The target was an HTH gntR-type domain-containing protein from Oceanidesulfovibrio indonesiensis.

Target sequence: MAAFRKGATMALERESGLPLWRQVHGILLKEINGGVYRPGERLPSESSLSRRFRVARHTIRRALRSLQEAGVVRTERGRGSIIRDEV

Starting binder: DEETEEEREFWDELDKEVEKEVKKHFGNVSDKQEDEYAEIMDKAVEKGMSIEEVVEAVLKALQ

Backbone model:
């Protein structure tokens, strides 16, 4: 009945052919753009994200690196990934 | 939640060494191969393996 399947945007598609780290990047970017995490806030830890997405910690680290390269977050040594201000 | 600076430094060094050795032995690997060795890294670290031992486990699995 429900015309909209909400789980597809929050769940990883392991058989899609799209690398897991790209999917994590996309989900986190969508949440940041949607205001779940605000500029200046710190993202959850690598361990927390690994548990949430049920992927290896290396995969989370790859996704976070990709977000940093895109200018979405900055990495502060010892403090994790901080969401950048748009201005 | 809580991660120590020592834990972050360990993973920084581990990723650096794995990336270096994989490139050295196999060149560029596919994203699917990276997904596979990422799981090997997690399991090996969970078992308490050293960086050298984790690297060896990854290289063996990719052969």
């Amino acid at each position: 009945m429900a015309a909209f399947r909400k789980g597809a945007t929050m769940a990883l598609e392991r058989e899609s052919g799209l690398p897991l780290w790209r999917q994590v990047h996309g989900i986190l970017l969508k949440e940041i753009n949607g205001g779940v995490y605000r500029p200046g806030e710190r993202l959850p830890s690598e361990s927390s994200l690994s548990r949430r997405f049920r992927v290896a910690r290396h995969t989370i680290r790859r996704a976070l690196r990709s977000l940093q390269e895109a200018g979405v977050v900055r990495t502060e040594r010892g403090r994790g990934s901080i969401i950048r201000d748009e201005v | 939640d809580e991660e120590t600076e020592e834990e972050r430094e360990f993973w920084d060094e581990l990723d650096k060494e794995v990336e270096k050795e994989v490139k050295k032995h196999f060149g560029n690997v596919s994203d699917k191969q990276e997904d596979e060795y990422a799981e090997i890294m997690d399991k090996a670290v969970e078992k308490g393996m050293s960086i050298e031992e984790v690297v060896e486990a990854v290289l063996k699995a990719l052969q």

All structures and binding outcomes here were predicted by computer, and none was measured.

The first variant changed the binder's Asp35 to Asn, in helix 2, where the aspartate rested against the target's Leu20. Predicted binding was stronger, and this became the working design. Asn35 still lay against Leu20, while the binder's N-terminal loop gained contacts with target Arg42, Ser45 and Glu46. A neutral amide may have been easier than a charge to shelter beside a leucine.

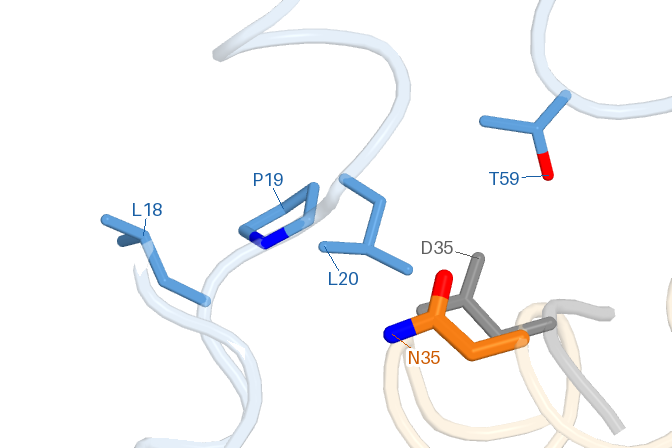
Asp35 to Asn, with the old side chain gray, the new one orange, and target Leu18, Pro19, Leu20 and Thr59 blue. Dashes in these pictures mark polar contacts in a single prediction; some don't hold up in repeat predictions, and the text doesn't count them.

Further along helix 2 came Asp42 to Pro. The aspartate touched target Ala56 and Arg57 and hydrogen-bonded to the Arg57 backbone. Predicted affinity was far lower. Proline met target Val55 instead, and the binder shifted. Its ring cannot supply that hydrogen bond and tends to distort a helix, and either probably hurt.

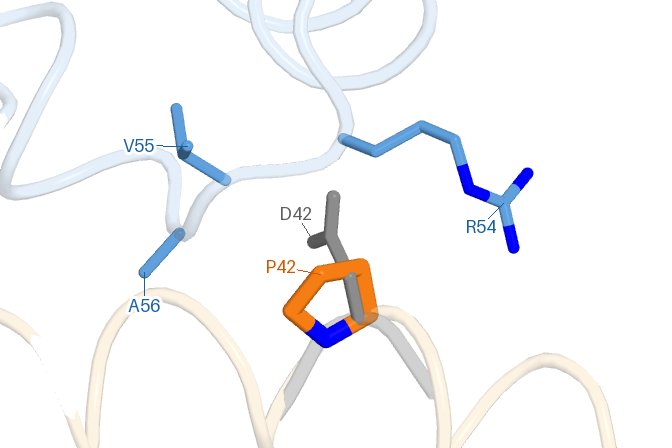
Asp42 to Pro near target Val55 and Ala56, with the old binder overlaid on the new pose.

The next variant paired Glu3 to Asp, in the N-terminal loop, with Asp42 to Gln. Glu3 hydrogen-bonded to target Ser47 and the Glu46 backbone and leaned on Arg57, while Asp42 held the Arg57 backbone. The pair came out ahead in the prediction, and both changes were kept. Asp3 still bonded to Ser47 and Glu46 and formed a salt bridge with Arg57, and Gln42 preserved the backbone bond. The shorter acid may have fitted better, but neither change was tested alone.

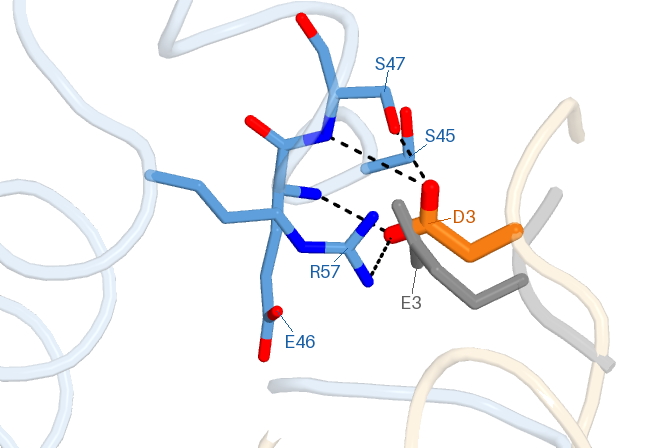
Glu3 to Asp beside target Ser45, Glu46, Ser47 and Arg57.

Arg8 to Tyr, in helix 1, was combined with Asn35 to Asp. Arg8 only grazed target Arg57, Arg61 and Gly78, whereas Asn35 by now hydrogen-bonded to the backbone of target Leu18 and Leu20. This was a far poorer predicted binder. It could not be placed on the target with confidence, leaving no contacts to interpret. Aspartate lacks the amide's hydrogen-bond donor, which plausibly mattered, though the tyrosine may have contributed.

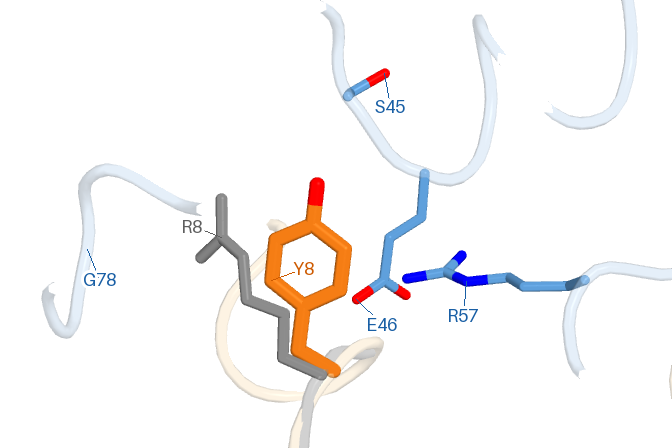
Arg8 to Tyr near target Arg57 and Gly78, with the variant overlaid on the earlier design's pose.

Asp12 to Ala, in helix 1, came with Glu34 to His, in helix 2. Asp12 formed a salt bridge with target Arg61, while Glu34 paired with target Arg62 and hydrogen-bonded to His58. Predicted binding was much weaker. Ala12 scarcely reached Arg61, and His34 kept the His58 bond and met target Trp21 but lost the salt bridge. Removing negative charge opposite these arginines was the likely cost, although the two changes could not be separated.

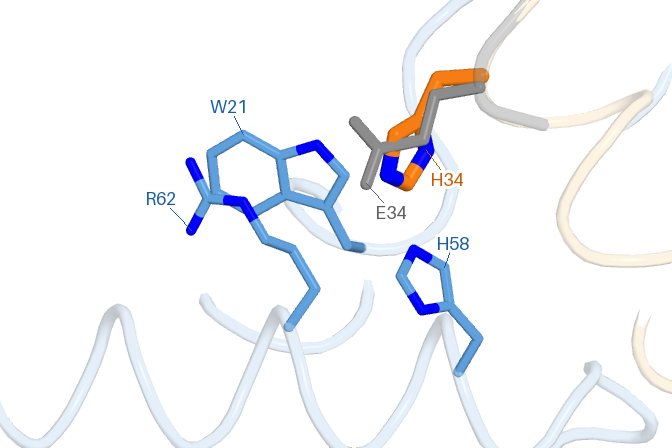
Glu34 to His among target Trp21, His58 and Arg62.

Lys32 to Glu reversed a charge in helix 2, where the lysine just brushed target Gly17. Predicted affinity was about the same, and the working design stood. The glutamate found no lasting contact, suggesting that this side chain mattered little.

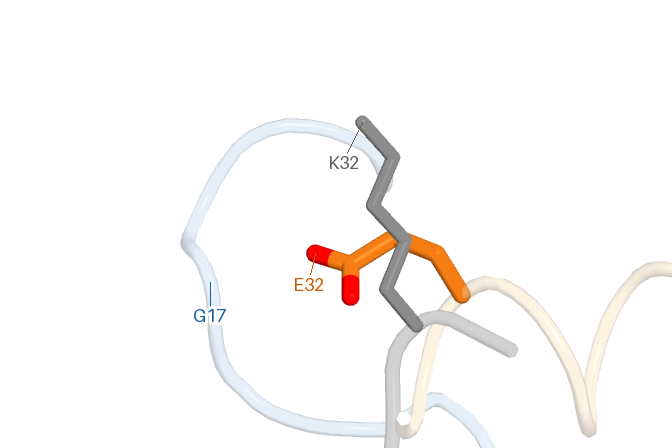
Lys32 to Glu near target Gly17.

Glu2 to Ala was tried with Trp11 to Leu. Glu2, in the loop, lightly touched target Ser45, while Trp11, in helix 1, lay across target Arg57, His58 and Arg61. The variant fell far behind in the prediction. Ala2 had no steady partner, and Leu11 reached the arginines but not His58, which also lost its bond to binder Glu34. Leucine probably could not replace the broad indole ring, though that change was not isolated.

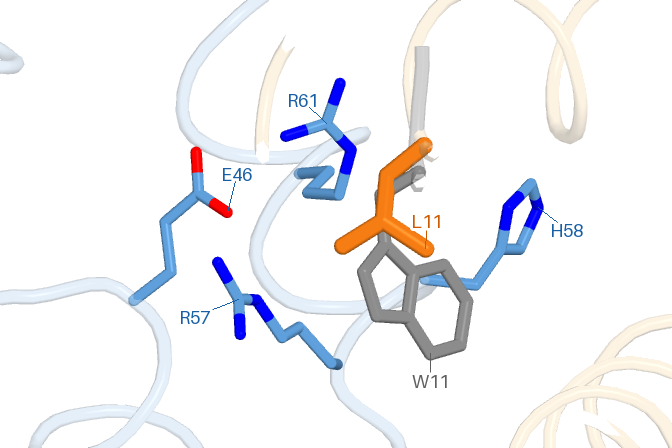
Trp11 to Leu facing target Arg57, His58 and Arg61.

Asp1 to Trp and Asp3 to His both altered the N-terminal loop. Asp1 hardly touched target Ser45, but Asp3 held the target's Glu46 backbone, Ser47 and Arg57. Predicted affinity dropped sharply. Neither new residue kept a steady contact, and binder Glu7 paired with Arg57 instead. The loop had most likely lost its anchor at position 3, although the bulky tryptophan could also have interfered.

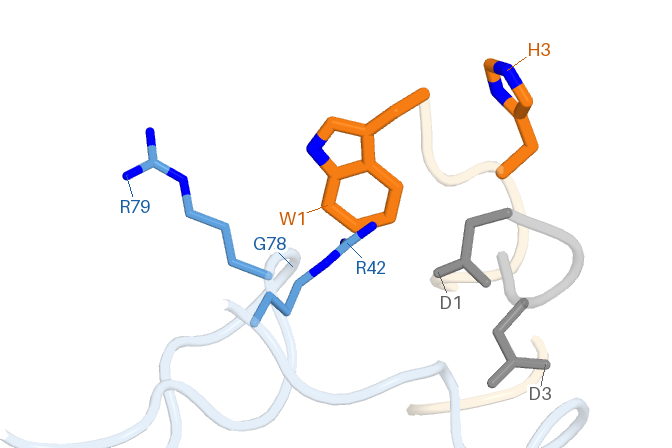
Asp1 to Trp and Asp3 to His, with target Arg42, Gly78 and Arg79 and the old binder overlaid on the new pose.

In helix 2, Asp31 to Ala accompanied Glu39 to Lys. Asp31 sat against target Pro19, and Glu39 skimmed target Val55 and Ala56. Predicted binding was essentially unchanged, and neither change was kept. Ala31 still covered Pro19, and Lys39 only grazed Ala56. These acids faced uncharged residues, which may explain why they were dispensable.

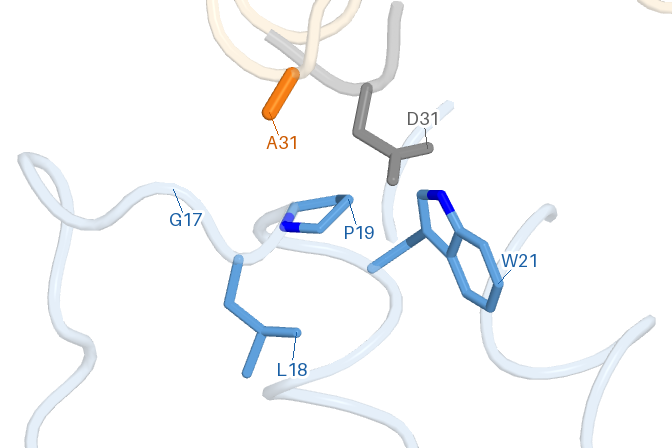
Asp31 to Ala beside target Gly17, Leu18, Pro19 and Trp21.

Asp31 to Gly was then paired with Ala57 to Leu. The aspartate rested on target Pro19, while the binder's Ala57, in helix 3, had no steady target contact. The result was a better predicted binder and became the working design. Gly31 only brushed target Gly17 and Pro19, but binder Lys32 gained a backbone-to-backbone hydrogen bond with Gly17, Glu34 bonded to target Trp21, and Glu19 met target His58. Glycine may have let helix 2 settle closer. Leu57 stayed off the interface, though it could have helped through the binder's own packing.

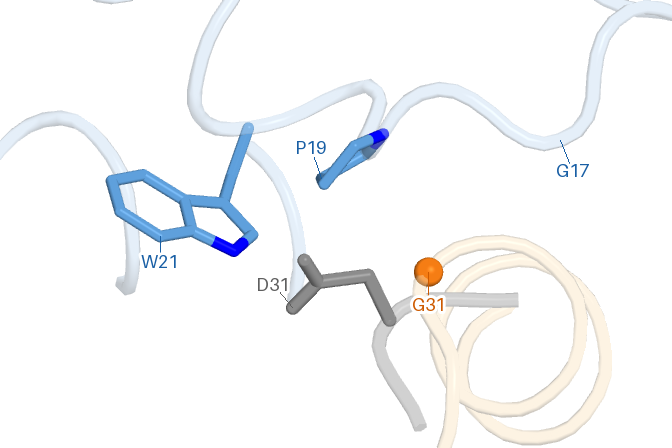
Asp31 to Gly beside target Gly17, Pro19 and Trp21.

Next came Asn35 to His with Glu39 to Ala. Asn35 bonded to the backbone of target Leu18 and Leu20, and Glu39 lay at the edge of target Val55 and Ala56. Predicted binding was weaker. His35 touched Leu20 without those bonds, and Ala39 barely reached Ala56. The binder shifted, and its Asp3 lost its hydrogen bonds to target Glu46 and Ser47. The ring probably could not reproduce the amide's bonding geometry.

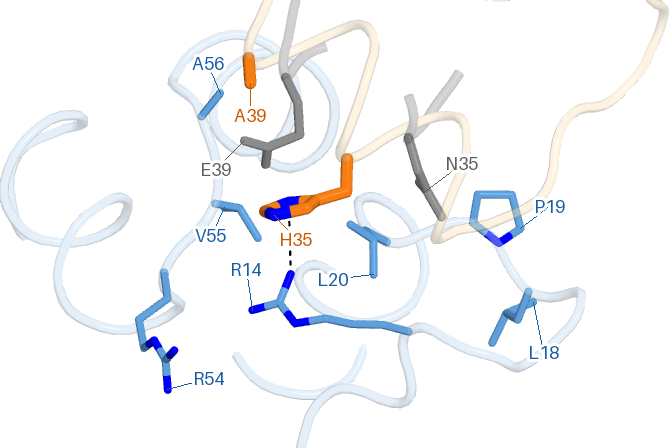
Asn35 to His and Glu39 to Ala, with target Leu18, Leu20, Val55 and Ala56.

Glu9 to Asp and Asp12 to Glu exchanged acid lengths in helix 1. Glu9 just reached target Arg77, and Asp12 had its salt bridge with target Arg61. The variant came out level in the prediction and was set aside. Asp9 gained a salt bridge with Arg77, while Glu12 only grazed Arg61. The gain may have offset the loss, or a negative charge near Arg61 may have sufficed.

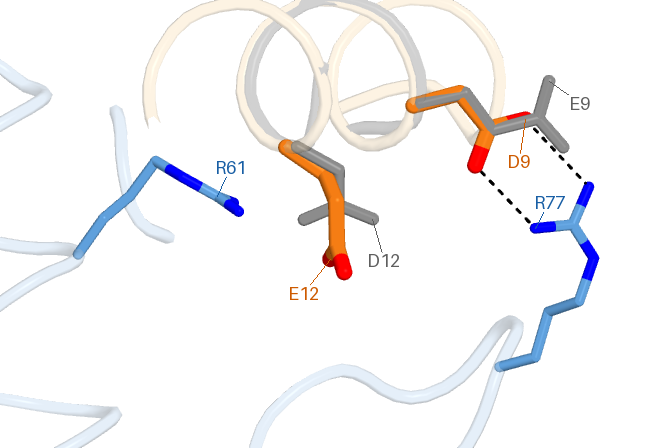
Glu9 to Asp and Asp12 to Glu, with target Arg61 and Arg77.

Glu34 to Asp shortened a side chain that hydrogen-bonded to target Trp21 and His58 and paired with Arg62. Predicted affinity hardly moved, and Glu34 stayed. Asp34 lost those interactions and merely skimmed target Pro19 and Trp21, so the contacts did not explain the result. Perhaps the retained charge counted for more than the individual bonds.

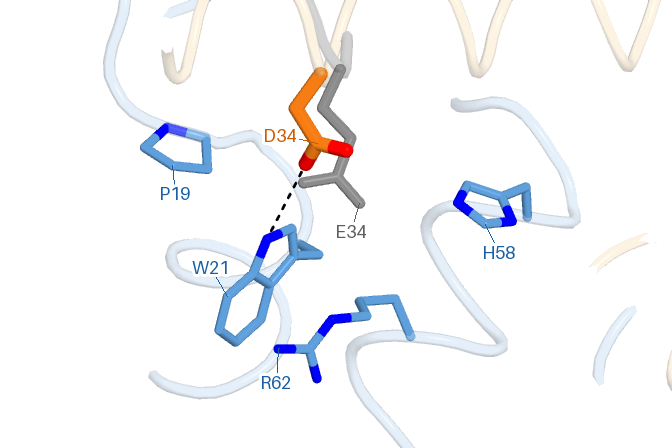
Glu34 to Asp among target Pro19, Trp21, His58 and Arg62.

Asp12 to Met and Asn35 to Leu placed hydrophobic residues where the binder had bonded to target Arg61 and to the Leu18 and Leu20 backbone, respectively. Predicted binding was far weaker. Met12 made no steady contact, and Leu35 kept only the packing against Leu20. The binder shifted again, and its Asp3 let go of target Glu46 and Ser47. Hydrophobic contact apparently could not replace the polar interactions, though each change's share was unclear.

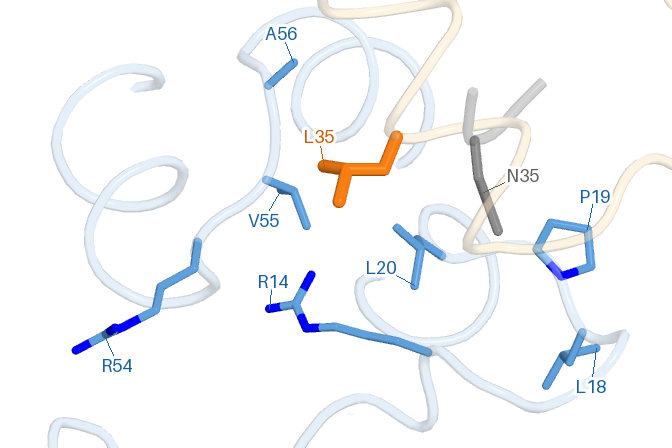
Asn35 to Leu near target Leu18, Pro19 and Leu20.

Glu2 to Leu replaced a loop residue that now formed a salt bridge with target Arg51. This was about as good a predicted binder, and it was not adopted. Leu2 lightly touched target Ser45, while binder Asp1 gained a hydrogen bond to target Ser48. The chain end seemed able to trade partners at little cost.

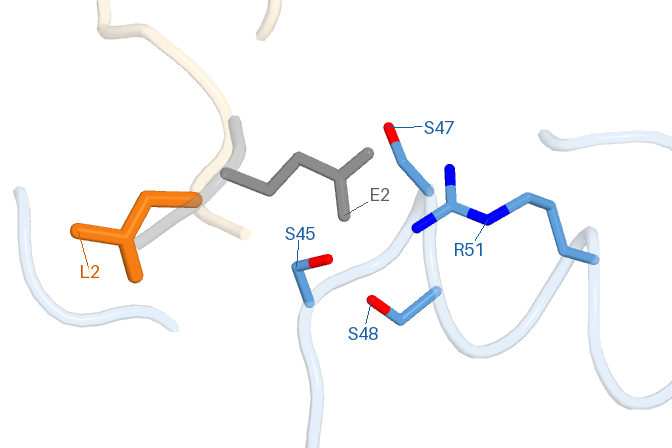
Glu2 to Leu near target Ser45, Ser48 and Arg51.

Glu39 to Arg reversed the charge that skirted target Val55 and Ala56. Predicted binding stayed much the same, as did the working design's hold on Ala56, which the arginine only brushed. The position was probably too peripheral for its charge to matter, and Glu39 was retained.

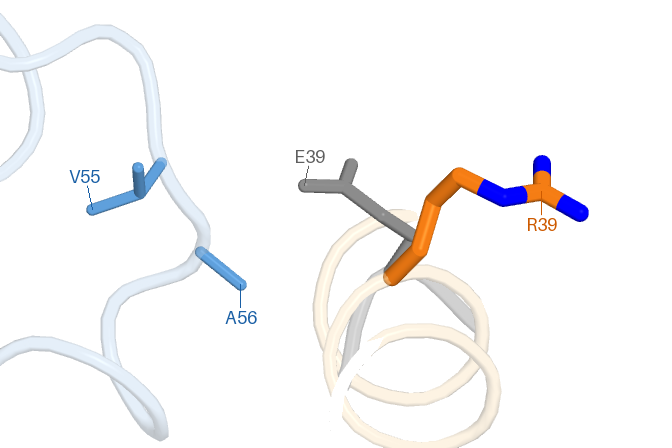
Glu39 to Arg beside target Val55 and Ala56.

Glu2 to Pro was combined with Glu5 to Asp. Glu2 paired with target Arg51, while Glu5, early in helix 1, paired with target Arg77 and bonded to the Gly78 backbone. Predicted affinity was similar, and neither change was carried forward. Pro2 just reached target Ser45, and Asp5 scarcely touched Gly78. The lost salt bridges presumably added little, as is common at an interface's rim.

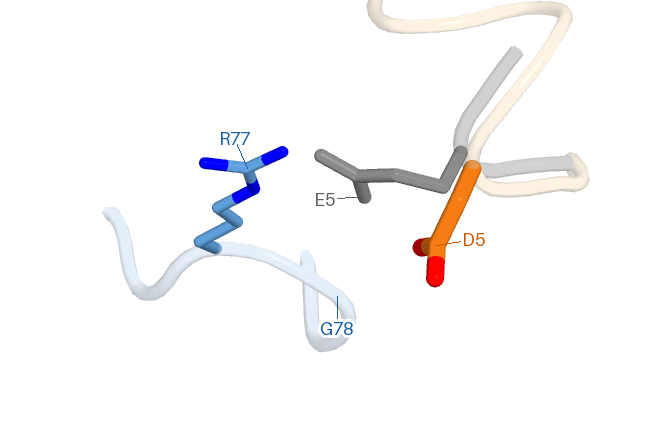
Glu5 to Asp beside target Arg77 and Gly78.

Asp1 to Glu came with Glu53 to Gln. Asp1 made glancing contact with target Arg42, Ser45 and Arg79, and Glu53, in helix 3, had no steady target partner. The prediction put this variant roughly even with the working design, which was retained. Glu1 made a backbone hydrogen bond to Ser45 and a salt bridge with target Arg51, while Gln53 stayed off the interface. Bonds from a flexible terminus may have been too fleeting to help.

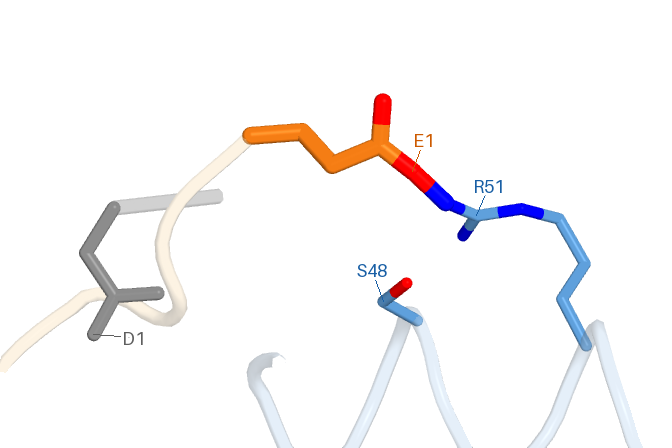
Asp1 to Glu near target Ser48 and Arg51, with the old binder overlaid on the new pose.

The best design overall carried Glu3 to Asp, Asp31 to Gly, Asp35 to Asn, Asp42 to Gln and Ala57 to Leu. Its predicted binding was far stronger than the starting binder's, and its interface was modelled with confidence.

Final binder: DEDTEEEREFWDELDKEVEKEVKKHFGNVSGKQENEYAEIMQKAVEKGMSIEEVVELVLKALQ

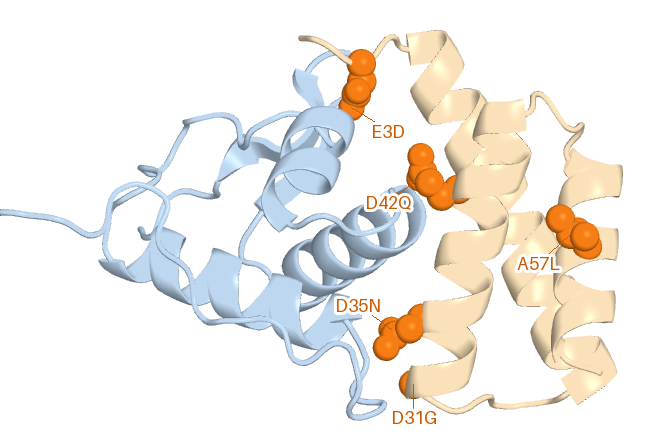
The final complex, with the target pale blue, the binder pale orange and the side chains that differ from the start as orange spheres.

Against this target, the predictions favored acids facing the central arginines, packing around His58, and hydrogen bonds to exposed backbone. On the binder, that meant a short acid at position 3 for target Ser47 and Arg57, and negative charge at positions 12 and 34, near target Arg61 and Arg62, where either acid length was tolerated. It also meant a broad aromatic at position 11, asparagine at 35 for the target's Leu18 and Leu20 backbone, and a hydrogen-bonding side chain such as glutamine at 42. Glycine at 31 was favored together with leucine at 57; only Asn35 showed its benefit alone. Binder Asp15, Glu19, Tyr37, Ala38 and Met41 surrounded target His58 but were never varied, while binder positions 1, 2, 5, 32 and 39 tolerated some change.

The predictions argued against proline at 42 and, with the caution due to paired changes, against shrinking Trp11, replacing Asn35, or removing the charge at positions 3, 12 and 34.